# Fitting a minibinder to ribosomal protein bL9

A surface that mixes hydrocarbon side chains with charged and polar ones poses a chemical problem: a binder must displace water from it without stranding groups that need water or a hydrogen-bond partner. This site on bacterial large ribosomal subunit protein bL9 was such a surface, spread over a long helical stretch and neighboring strands and loops.

Target sequence: MKVILLKDVKGLGKLGEIKNVADGYARNFLIKNKLALEATESNIKYVKSQLDALQKKNERKFENAKELKEVIESLNVVIKAKAGESGKLFGSITSEDIALALKEQHNLEIDKKIIETEPIKLVGEYIVDVRLGMNVIAKLKVKIESDCP

Starting binder sequence: SDEEEEEEIQLLKALVAIVEEVPLSPEDYRELKSILRKFLRFARAMGNERMARAAENALREIEEKESQ

The two are predicted to dock like this:
């Protein structure tokens, strides 16, 4: 049986190589475990179908990212922090603080690693980038207010 | 993710390998190129250089086979 390898198979070959193997080995091991495909017209239709399904999944992920962008851009996040008379914070506001505020104020769980900001050291209004993947970037409005009496 | 990207690249390579072995109609070539061009456009729009290069390579291989 002629098969096309879908993964590197030790002792047989590398991904994309075509090998002639015993029918039992092909059917009961390689194909069963998704390590290879038989080189047939039916398998070209199968791969076309899998690529189409994968593309539709990617399109759905992109639409979901755009929807989340719209939600994030509609939000107002307010973080109160201790500051001196000049508005300089005693510490700084980081992406971790912003992620926590999003969860507490808007019940929105966002990984701090996708929030792009330098440490914020002054009270004021800021726009920070949130990278949602698929080249989708949300502009989050963050207001830092003094919590000092 | 890296895992999803690797699966996509594996499927593209499997497609090229099957095209090398299976006689295809002109309609089959048109459909394959349409799918691959869509993949390439989307990968470029997303800034996924590895996927874009894989789709470009697959298109080149299929076009070479079609011309034989």
């Amino acid at each position: 049986m002629k098969v096309i390898l879908l993964k590197d198979v030790k002792g047989l070959g590398k991904l994309g190589e075509i090998k002639n193997v015993a029918d039992g080995y092909a059917r009961n091991f390689l194909i069963k475990n998704k390590l290879a495909l038989e080189a047939t017209e039916s398998n070209i239709k199968y791969v076309k179908s899998q690529l189409d399904a994968l593309q539709k999944k990617n399109e759905r992920k992109f639409e979901n990212a755009k929807e989340l962008k719209e939600v994030i851009e509609s939000l107002n996040v307010v973080i109160k922090a201790k500051a001196g008379e000049s508005g300089k914070l005693f510490g700084s506001i980081t992406s971790e603080d912003i992620a926590l505020a999003l969860k507490e104020q808007h019940n929105l769980e966002i990984d701090k690693k996708i929030i792009e900001t330098e440490p914020i050291k002054l009270v004021g209004e800021y726009i920070v980038d949130v990278r949602l993947g698929m080249n989708v970037i949300a502009k989050l409005k963050v207001k830092i207010e003094s919590d000092c009496p | 993710s890296d895992e999803e990207e690797e699966e996509e690249i594996q499927l593209l390579k499997a497609l090229v390998a099957i095209v090398e072995e299976v006689p295809l109609s002109p309609e089959d070539y048109r459909e394959l190129k349409s799918i691959l061009r869509k993949f390439l456009r989307f990968a470029r729009a997303m800034g996924n250089e590895r996927m874009a290069r894989a789709a470009e390579n697959a298109l080149r291989e299929i076009e070479e086979k079609e011309s034989q």

The 68-residue binder met the target with two helices and the loop between them. Every structure and effect on binding described here came from computation rather than experiment. Each mutant was made from, and compared with, the best design so far.

## L15E

Binder L15, in helix 1, rested against target V47 and L51. After L15E, the binder was predicted to lose affinity relative to the starting design. No reliable bound arrangement emerged, probably because a carboxylate is costly to bury against two aliphatic side chains.

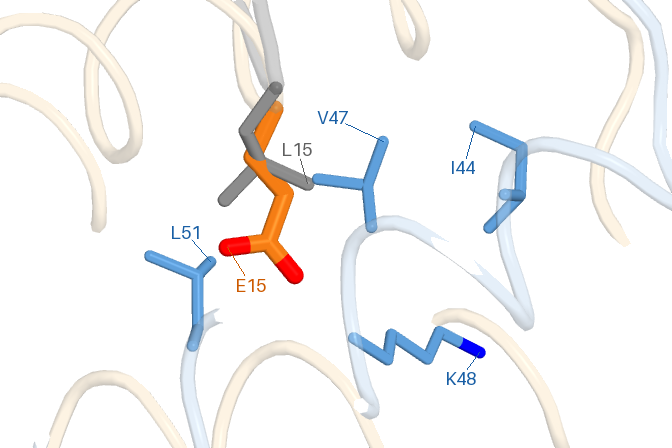
Binder L15E is shown with the old side chain in gray, the new one in orange, and target I44, V47, K48 and L51 in blue. Throughout, dashed lines are the polar contacts of just the one model drawn; only those that persist from model to model count as bonds in the text.

## V22H

In the binder's loop, V22 touched target T40 and E41. With V22H, the modelled complex seemed more loosely bound. Its geometry was uncertain, but the larger, more polar imidazole may have fitted poorly where a compact valine had been.

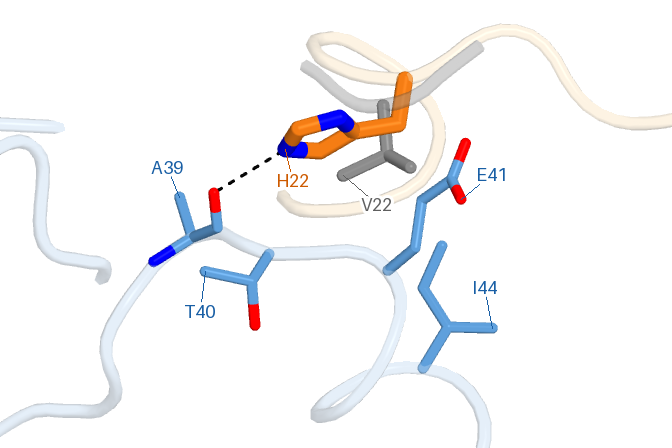
Binder V22H appears with target A39, T40, E41 and I44.

## M46H

Binder M46, in helix 2, lay against target M134 and made a backbone hydrogen bond to target N135. Placing M46H in the starting design left predicted binding about where it was. Histidine kept both interactions and also reached target F62, but the added contact brought no evident benefit, and the mutation was not kept.

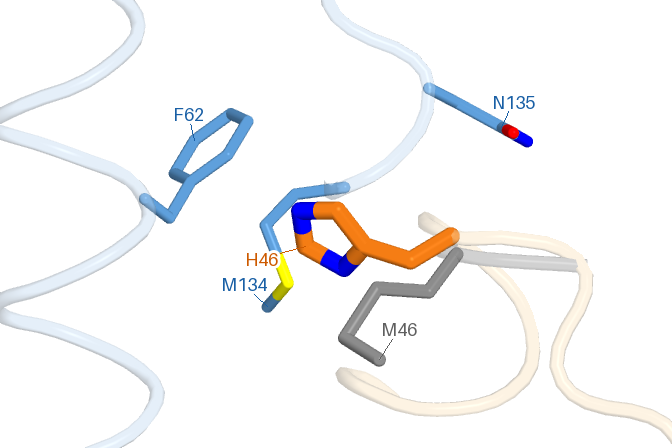
Binder M46H appears with target F62, M134 and N135.

## E8L+Q10D+L11Q+V19S

In binder helix 1, E8 touched target L54 and hydrogen-bonded to target N58. Q10 met target L15, L11 lay on target Q50 and L51, and V19 grazed target I44. This mutant was computed to be probably looser than the starting design. It had no well-defined placement. Lost hydrophobic surface at position 11 was a plausible cause, though the mutations could not be separated.

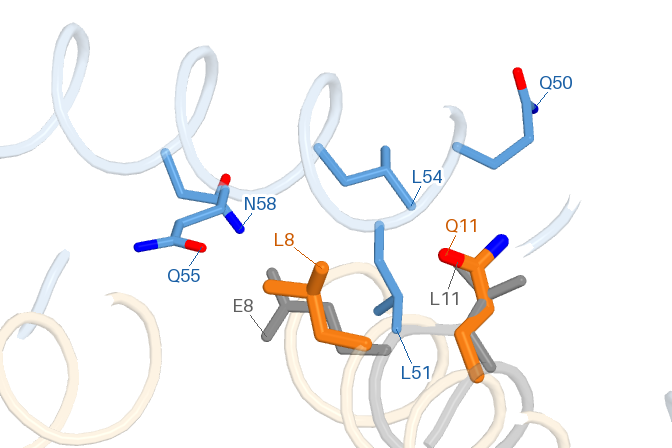
Binder L11Q and E8L appear with target Q50, L51, L54, Q55 and N58.

## L11A

L11A shortened the binder leucine that covered target Q50 and L51. This variant was predicted to engage the target less strongly than the starting design did. No dependable complex resulted. Here the loss belonged to position 11 alone, suggesting that a methyl group could not replace the leucine's packing.

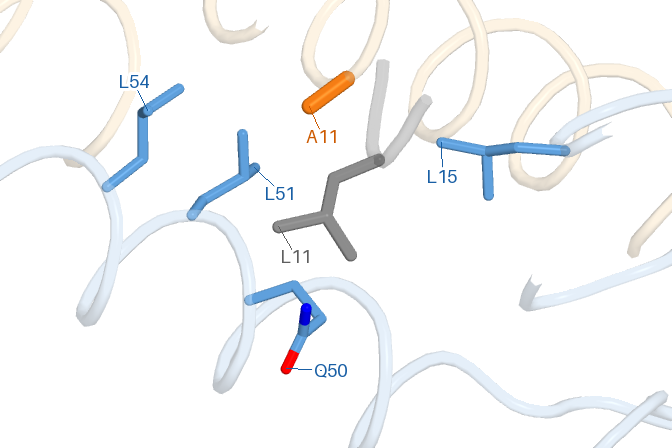
Binder L11A appears with target L15, Q50, L51 and L54.

## E4D+Q10E+L11R+K38Q

Binder E4 formed salt bridges with target K57 and K61, Q10 touched target L15, L11 covered target Q50 and L51, and K38 brushed target Q55. After these mutations, the binder showed a loss in computed affinity. Its position was unresolved. Arginine may have suited the leucine's surroundings poorly, or the shorter aspartate may have fallen short of the lysines.

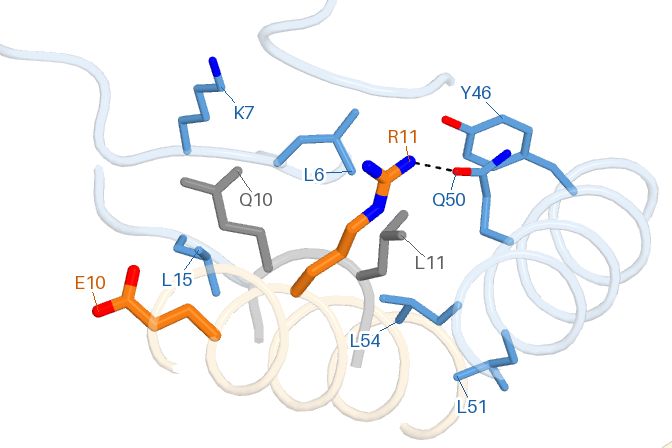
Binder L11R and Q10E appear with target residues including K7, L15, Q50, L51 and L54.

## E6R+E21K

Both mutations reversed charges in binder helix 1, where E6 skimmed target L15 and E21 lay on target K2 and I18, forming a salt bridge with the lysine. With E6R+E21K, the modelled complex seemed about as tightly bound, and the pair was not kept.

R6 had no lasting target contact, and K21 retained only target I18. Binder A14, L15 and D28 gained packing against target L15, Q50 and K48, respectively, perhaps offsetting the loss of the salt bridge, binder E8's hydrogen bond, and binder L11's contacts with target Q50 and L51.

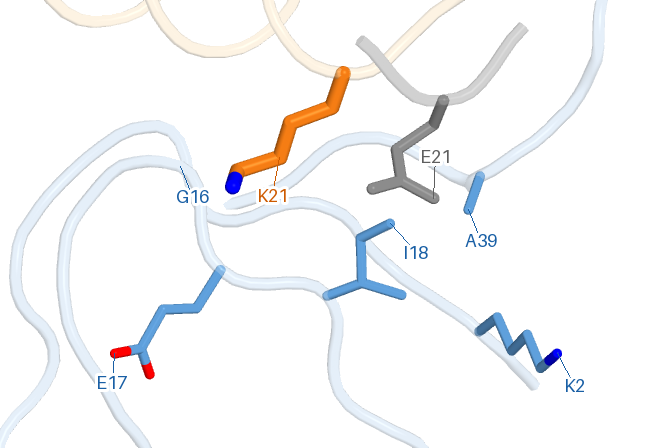
Binder E21K appears with target K2, G16, E17, I18 and A39.

## E8Q

E8Q removed the charge from the binder glutamate beside target L54 and N58. In the starting design, it left expected binding essentially unchanged. Glutamine preserved the packing and the hydrogen bond, so the charge appeared dispensable. Elsewhere, binder D28 lost its salt bridge to target K48. The starting design remained the best so far.

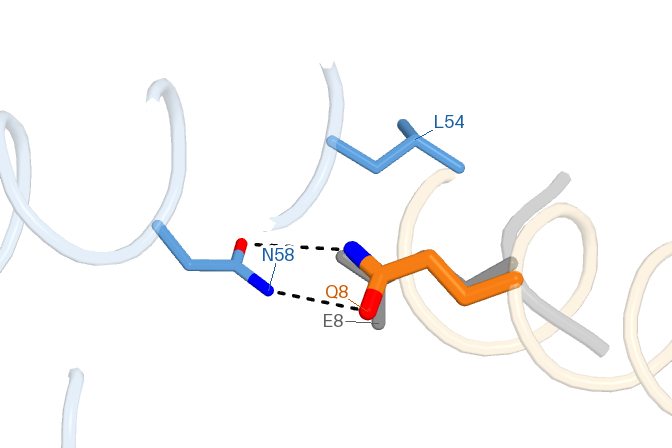
Binder E8Q appears with target L54 and N58.

## E8M+M46T

Binder E8 contacted target L54 and N58, while M46 contacted target M134 and N135. The prediction for this pair was probably tighter binding, and it became the best design so far.

M8 lay on target L54, and T46 on target F62 and M134. Binder E4 gained packing against target L54 and K57. The hydrogen bonds at both mutated positions disappeared, as did binder D28's salt bridge to target K48. Better nonpolar packing may have outweighed these losses, but neither mutation could be credited alone.

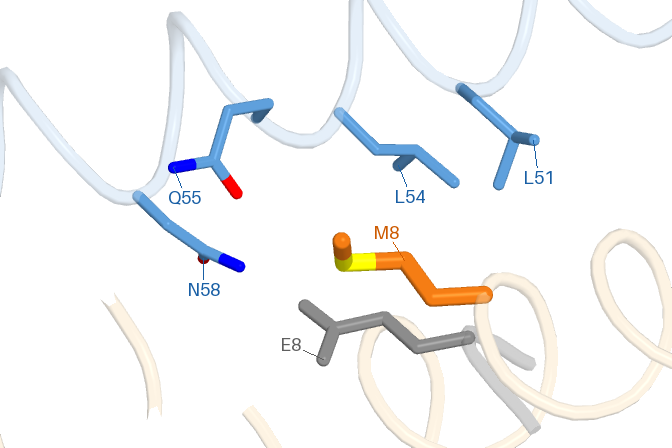
Binder E8M appears with target L51, L54, Q55 and N58.

## M8L+T46Y

This mutant replaced both new binder residues, M8 on target L54 and T46 on target F62 and M134. It was predicted to engage the target far less strongly than the best design so far. No credible arrangement was found. Tyrosine may have been too bulky for a site that had accepted methionine, histidine and threonine, although leucine's branching could also have mattered.

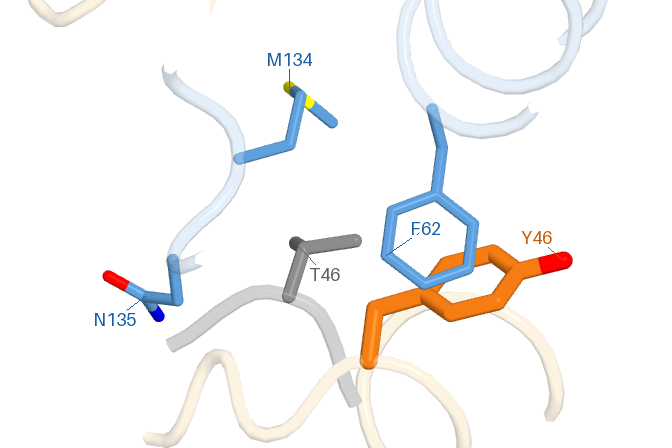
Binder T46Y appears with target F62, M134 and N135.

## L11Q+L24F

Binder L11 now touched target V47, Q50 and L51, and loop residue L24 touched target I44. After L11Q+L24F, the binder showed a large loss in predicted affinity. Its placement became uncertain. A polar amide at position 11 probably gave up useful hydrophobic packing, as alanine had, and phenylalanine may have crowded the loop.

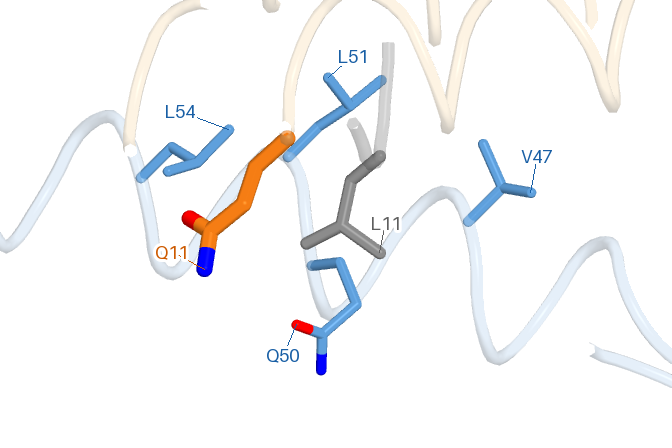
Binder L11Q appears with target V47, Q50, L51 and L54.

## E7L+L11P+E31T+T46Q

Binder E7 lay on target L54, and L11 on target V47, Q50 and L51. E31 formed a salt bridge with target K48, and T46 met target F62 and M134. With these mutations, the modelled complex seemed much more loosely bound. New contacts could not be assigned. Proline was the leading suspect, since it lacks the backbone amide hydrogen that a helix needs.

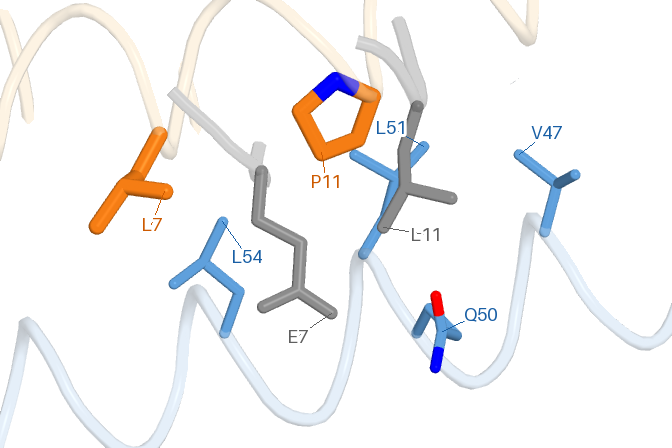
Binder L11P and E7L appear with target V47, Q50, L51 and L54.

## E4Q+F42H

Binder E4 touched target L54 and paired with target K57 and K61, while F42 in helix 2 spanned target Q55, N58, E59 and F62. E4Q+F42H shifted predicted binding unfavorably. Q4 touched target K57 and hydrogen-bonded to target K61, but the salt bridges were gone, and H42 lost target N58. Either the missing charge or the smaller, more polar ring could have been responsible.

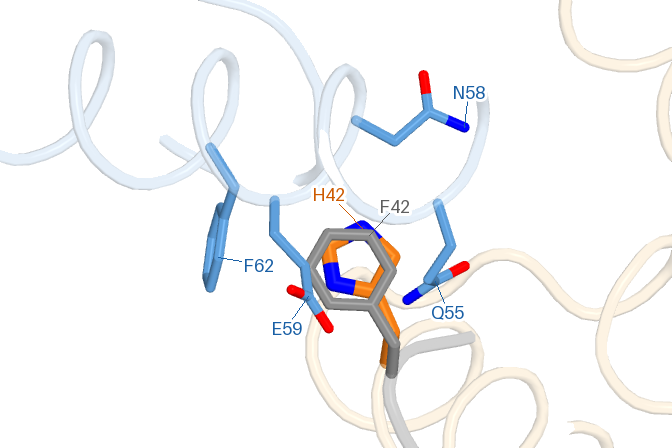
Binder F42H appears with target Q55, N58, E59 and F62.

## I18K

Binder I18, late in helix 1, sat among target I4, A39 and I44. I18K came out of the computation as probably far looser than the best design so far. No trustworthy bound structure remained, most likely because this nonpolar cluster offered nothing to compensate for burying a charge.

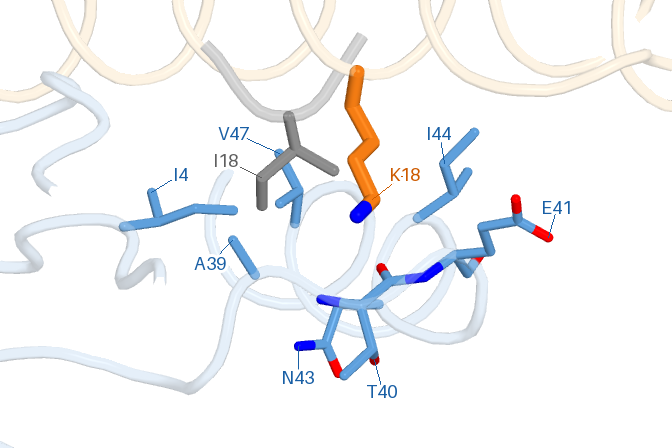
Binder I18K appears with target residues including I4, A39, N43 and I44.

## M8I+F42H

Binder M8 covered target L54, and F42 lay across target Q55, N58, E59 and F62. The M8I+F42H variant was expected to engage the target less strongly. I8 still touched target L54, but H42 kept only target N58 and F62. Binder E4 and E21 also lost packing against target L54 and A39, respectively. A second setback involving F42H suggested that phenylalanine fitted better, although that mutation was never tested alone.

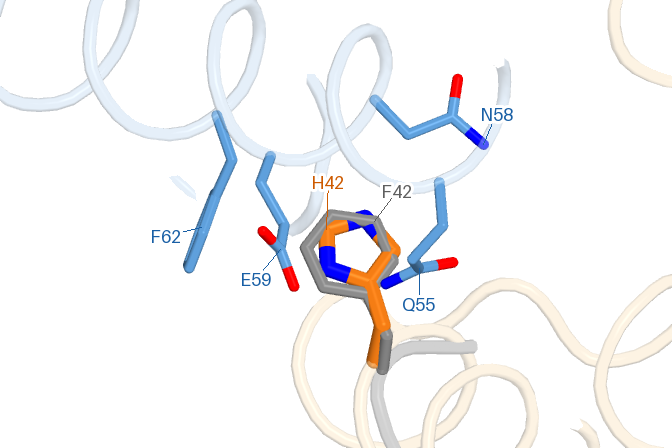
Binder F42H in this mutant appears with target Q55, N58, E59 and F62.

## E7M

Binder E7, in helix 1, rested on target L54. After E7M, the binder showed a gain in predicted affinity, and the mutation was carried forward. Methionine touched the same leucine, and binder V22 gained contact with target I44. An uncharged, flexible side chain was plausibly a better neighbor for leucine than a carboxylate.

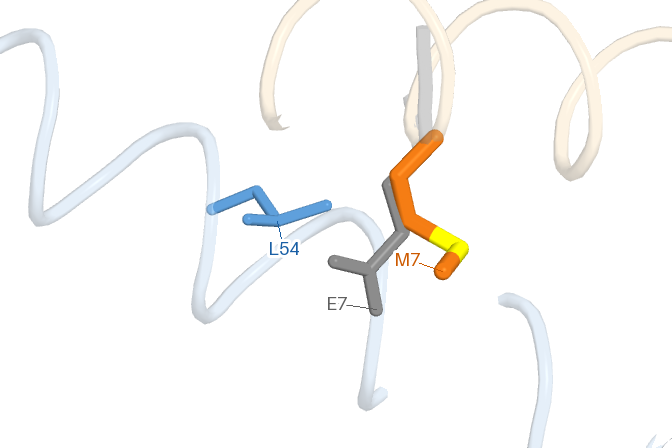
Binder E7M appears with target L54.

## F39M

Binder F39, in helix 2, pressed against target L51 and Q55. With F39M, the modelled complex seemed more tightly bound, making this the best design so far. Methionine kept both partners. Binder M8, L32 and I35 gained contacts with target Q55, I44 and D52, respectively, while binder E31 lost its salt bridge to target K48. Replacing the rigid ring may have let the helices settle more snugly.

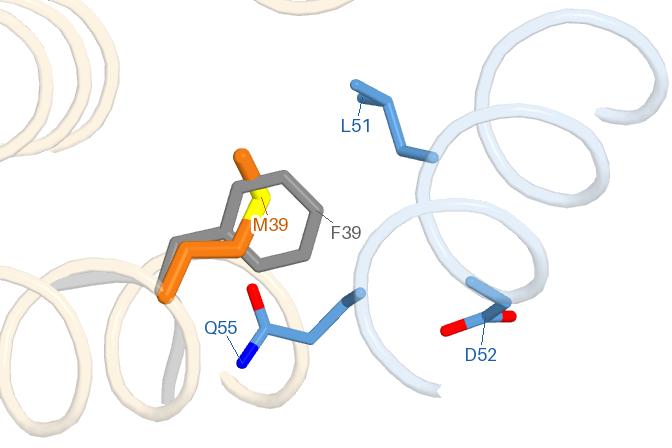
Binder F39M appears with target L51, D52 and Q55.

## Q10R+I18L+L32I+I35L

Binder Q10 touched target L15, and binder I18 met target I4, A39 and I44. In helix 2, L32 lay on target I44 and K48, and I35 on target K48, D52 and Q55. Together, the mutations shifted predicted binding favorably and were kept.

L18 retained its partners, L35 kept target K48 and D52, and I32 only grazed its former neighbors. R10 stayed on target L15 but approached the like charge of target K7. Binder K38 traded contact with target Q55 for a salt bridge with target D52, while binder M7 and E31 lost packing against target L54 and K48, respectively. The new salt bridge may have helped, but these mixed changes did not clearly explain the gain.

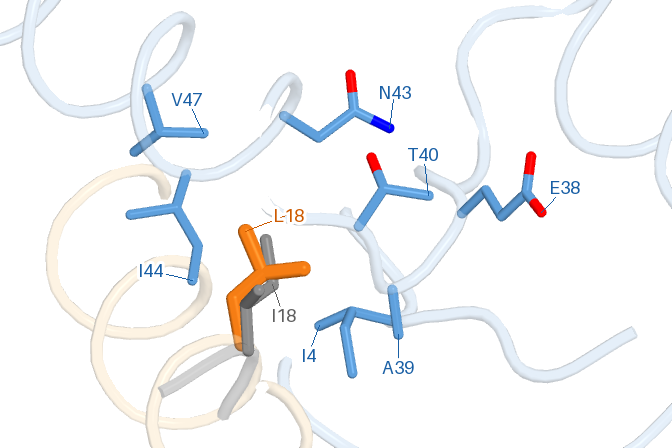
Binder I18L appears with target residues including I4, A39, N43 and I44.

## The final design

The overall best design carried E7M+E8M+Q10R+I18L+L32I+I35L+F39M+M46T. It was predicted to bind far more strongly than the starting design, with a confidently modelled interface.

Final sequence: SDEEEEMMIRLLKALVALVEEVPLSPEDYREIKSLLRKMLRFARATGNERMARAAENALREIEEKESQ

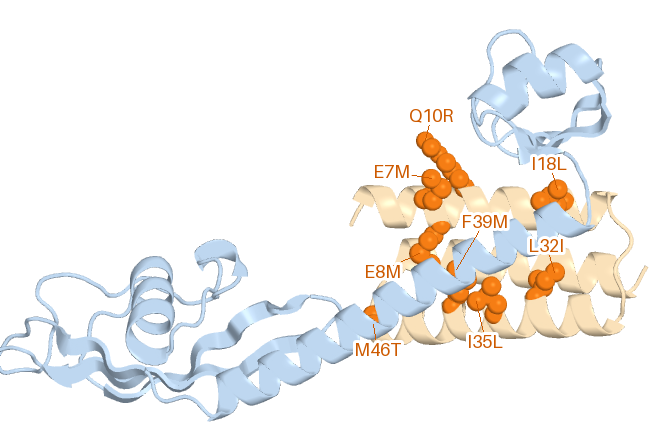
The final complex is shown with the target in pale blue, the binder in pale orange, and side chains that differ from the start as orange spheres.

## What this target wanted from a binder

The predictions favored a hydrophobic face on binder helix 1: leucines at positions 11 and 15 against the target helix around V47 and L51, and leucine or isoleucine at 18 against target I4, A39 and I44. In the loop, valine at 22 was preferred to histidine. Methionine was favored at 7, near target L54, and at 39, against target L51 and Q55.

Less certainly, because the evidence came from combined mutations, the predictions favored binder methionine at 8, phenylalanine at 42 and threonine at 46. Complementary charges bordered this packing, with binder E4 facing target K57 and K61, and binder K38 facing target D52, although some other salt bridges were lost without a net penalty.

The clearest things to avoid were glutamate at binder position 15, lysine at 18 and alanine at 11, which put charge into the nonpolar face or cut it back. Polar residues or proline at 11, histidine at 42, and large aromatic rings at 24 or 46 appeared only in combinations predicted to bind more weakly.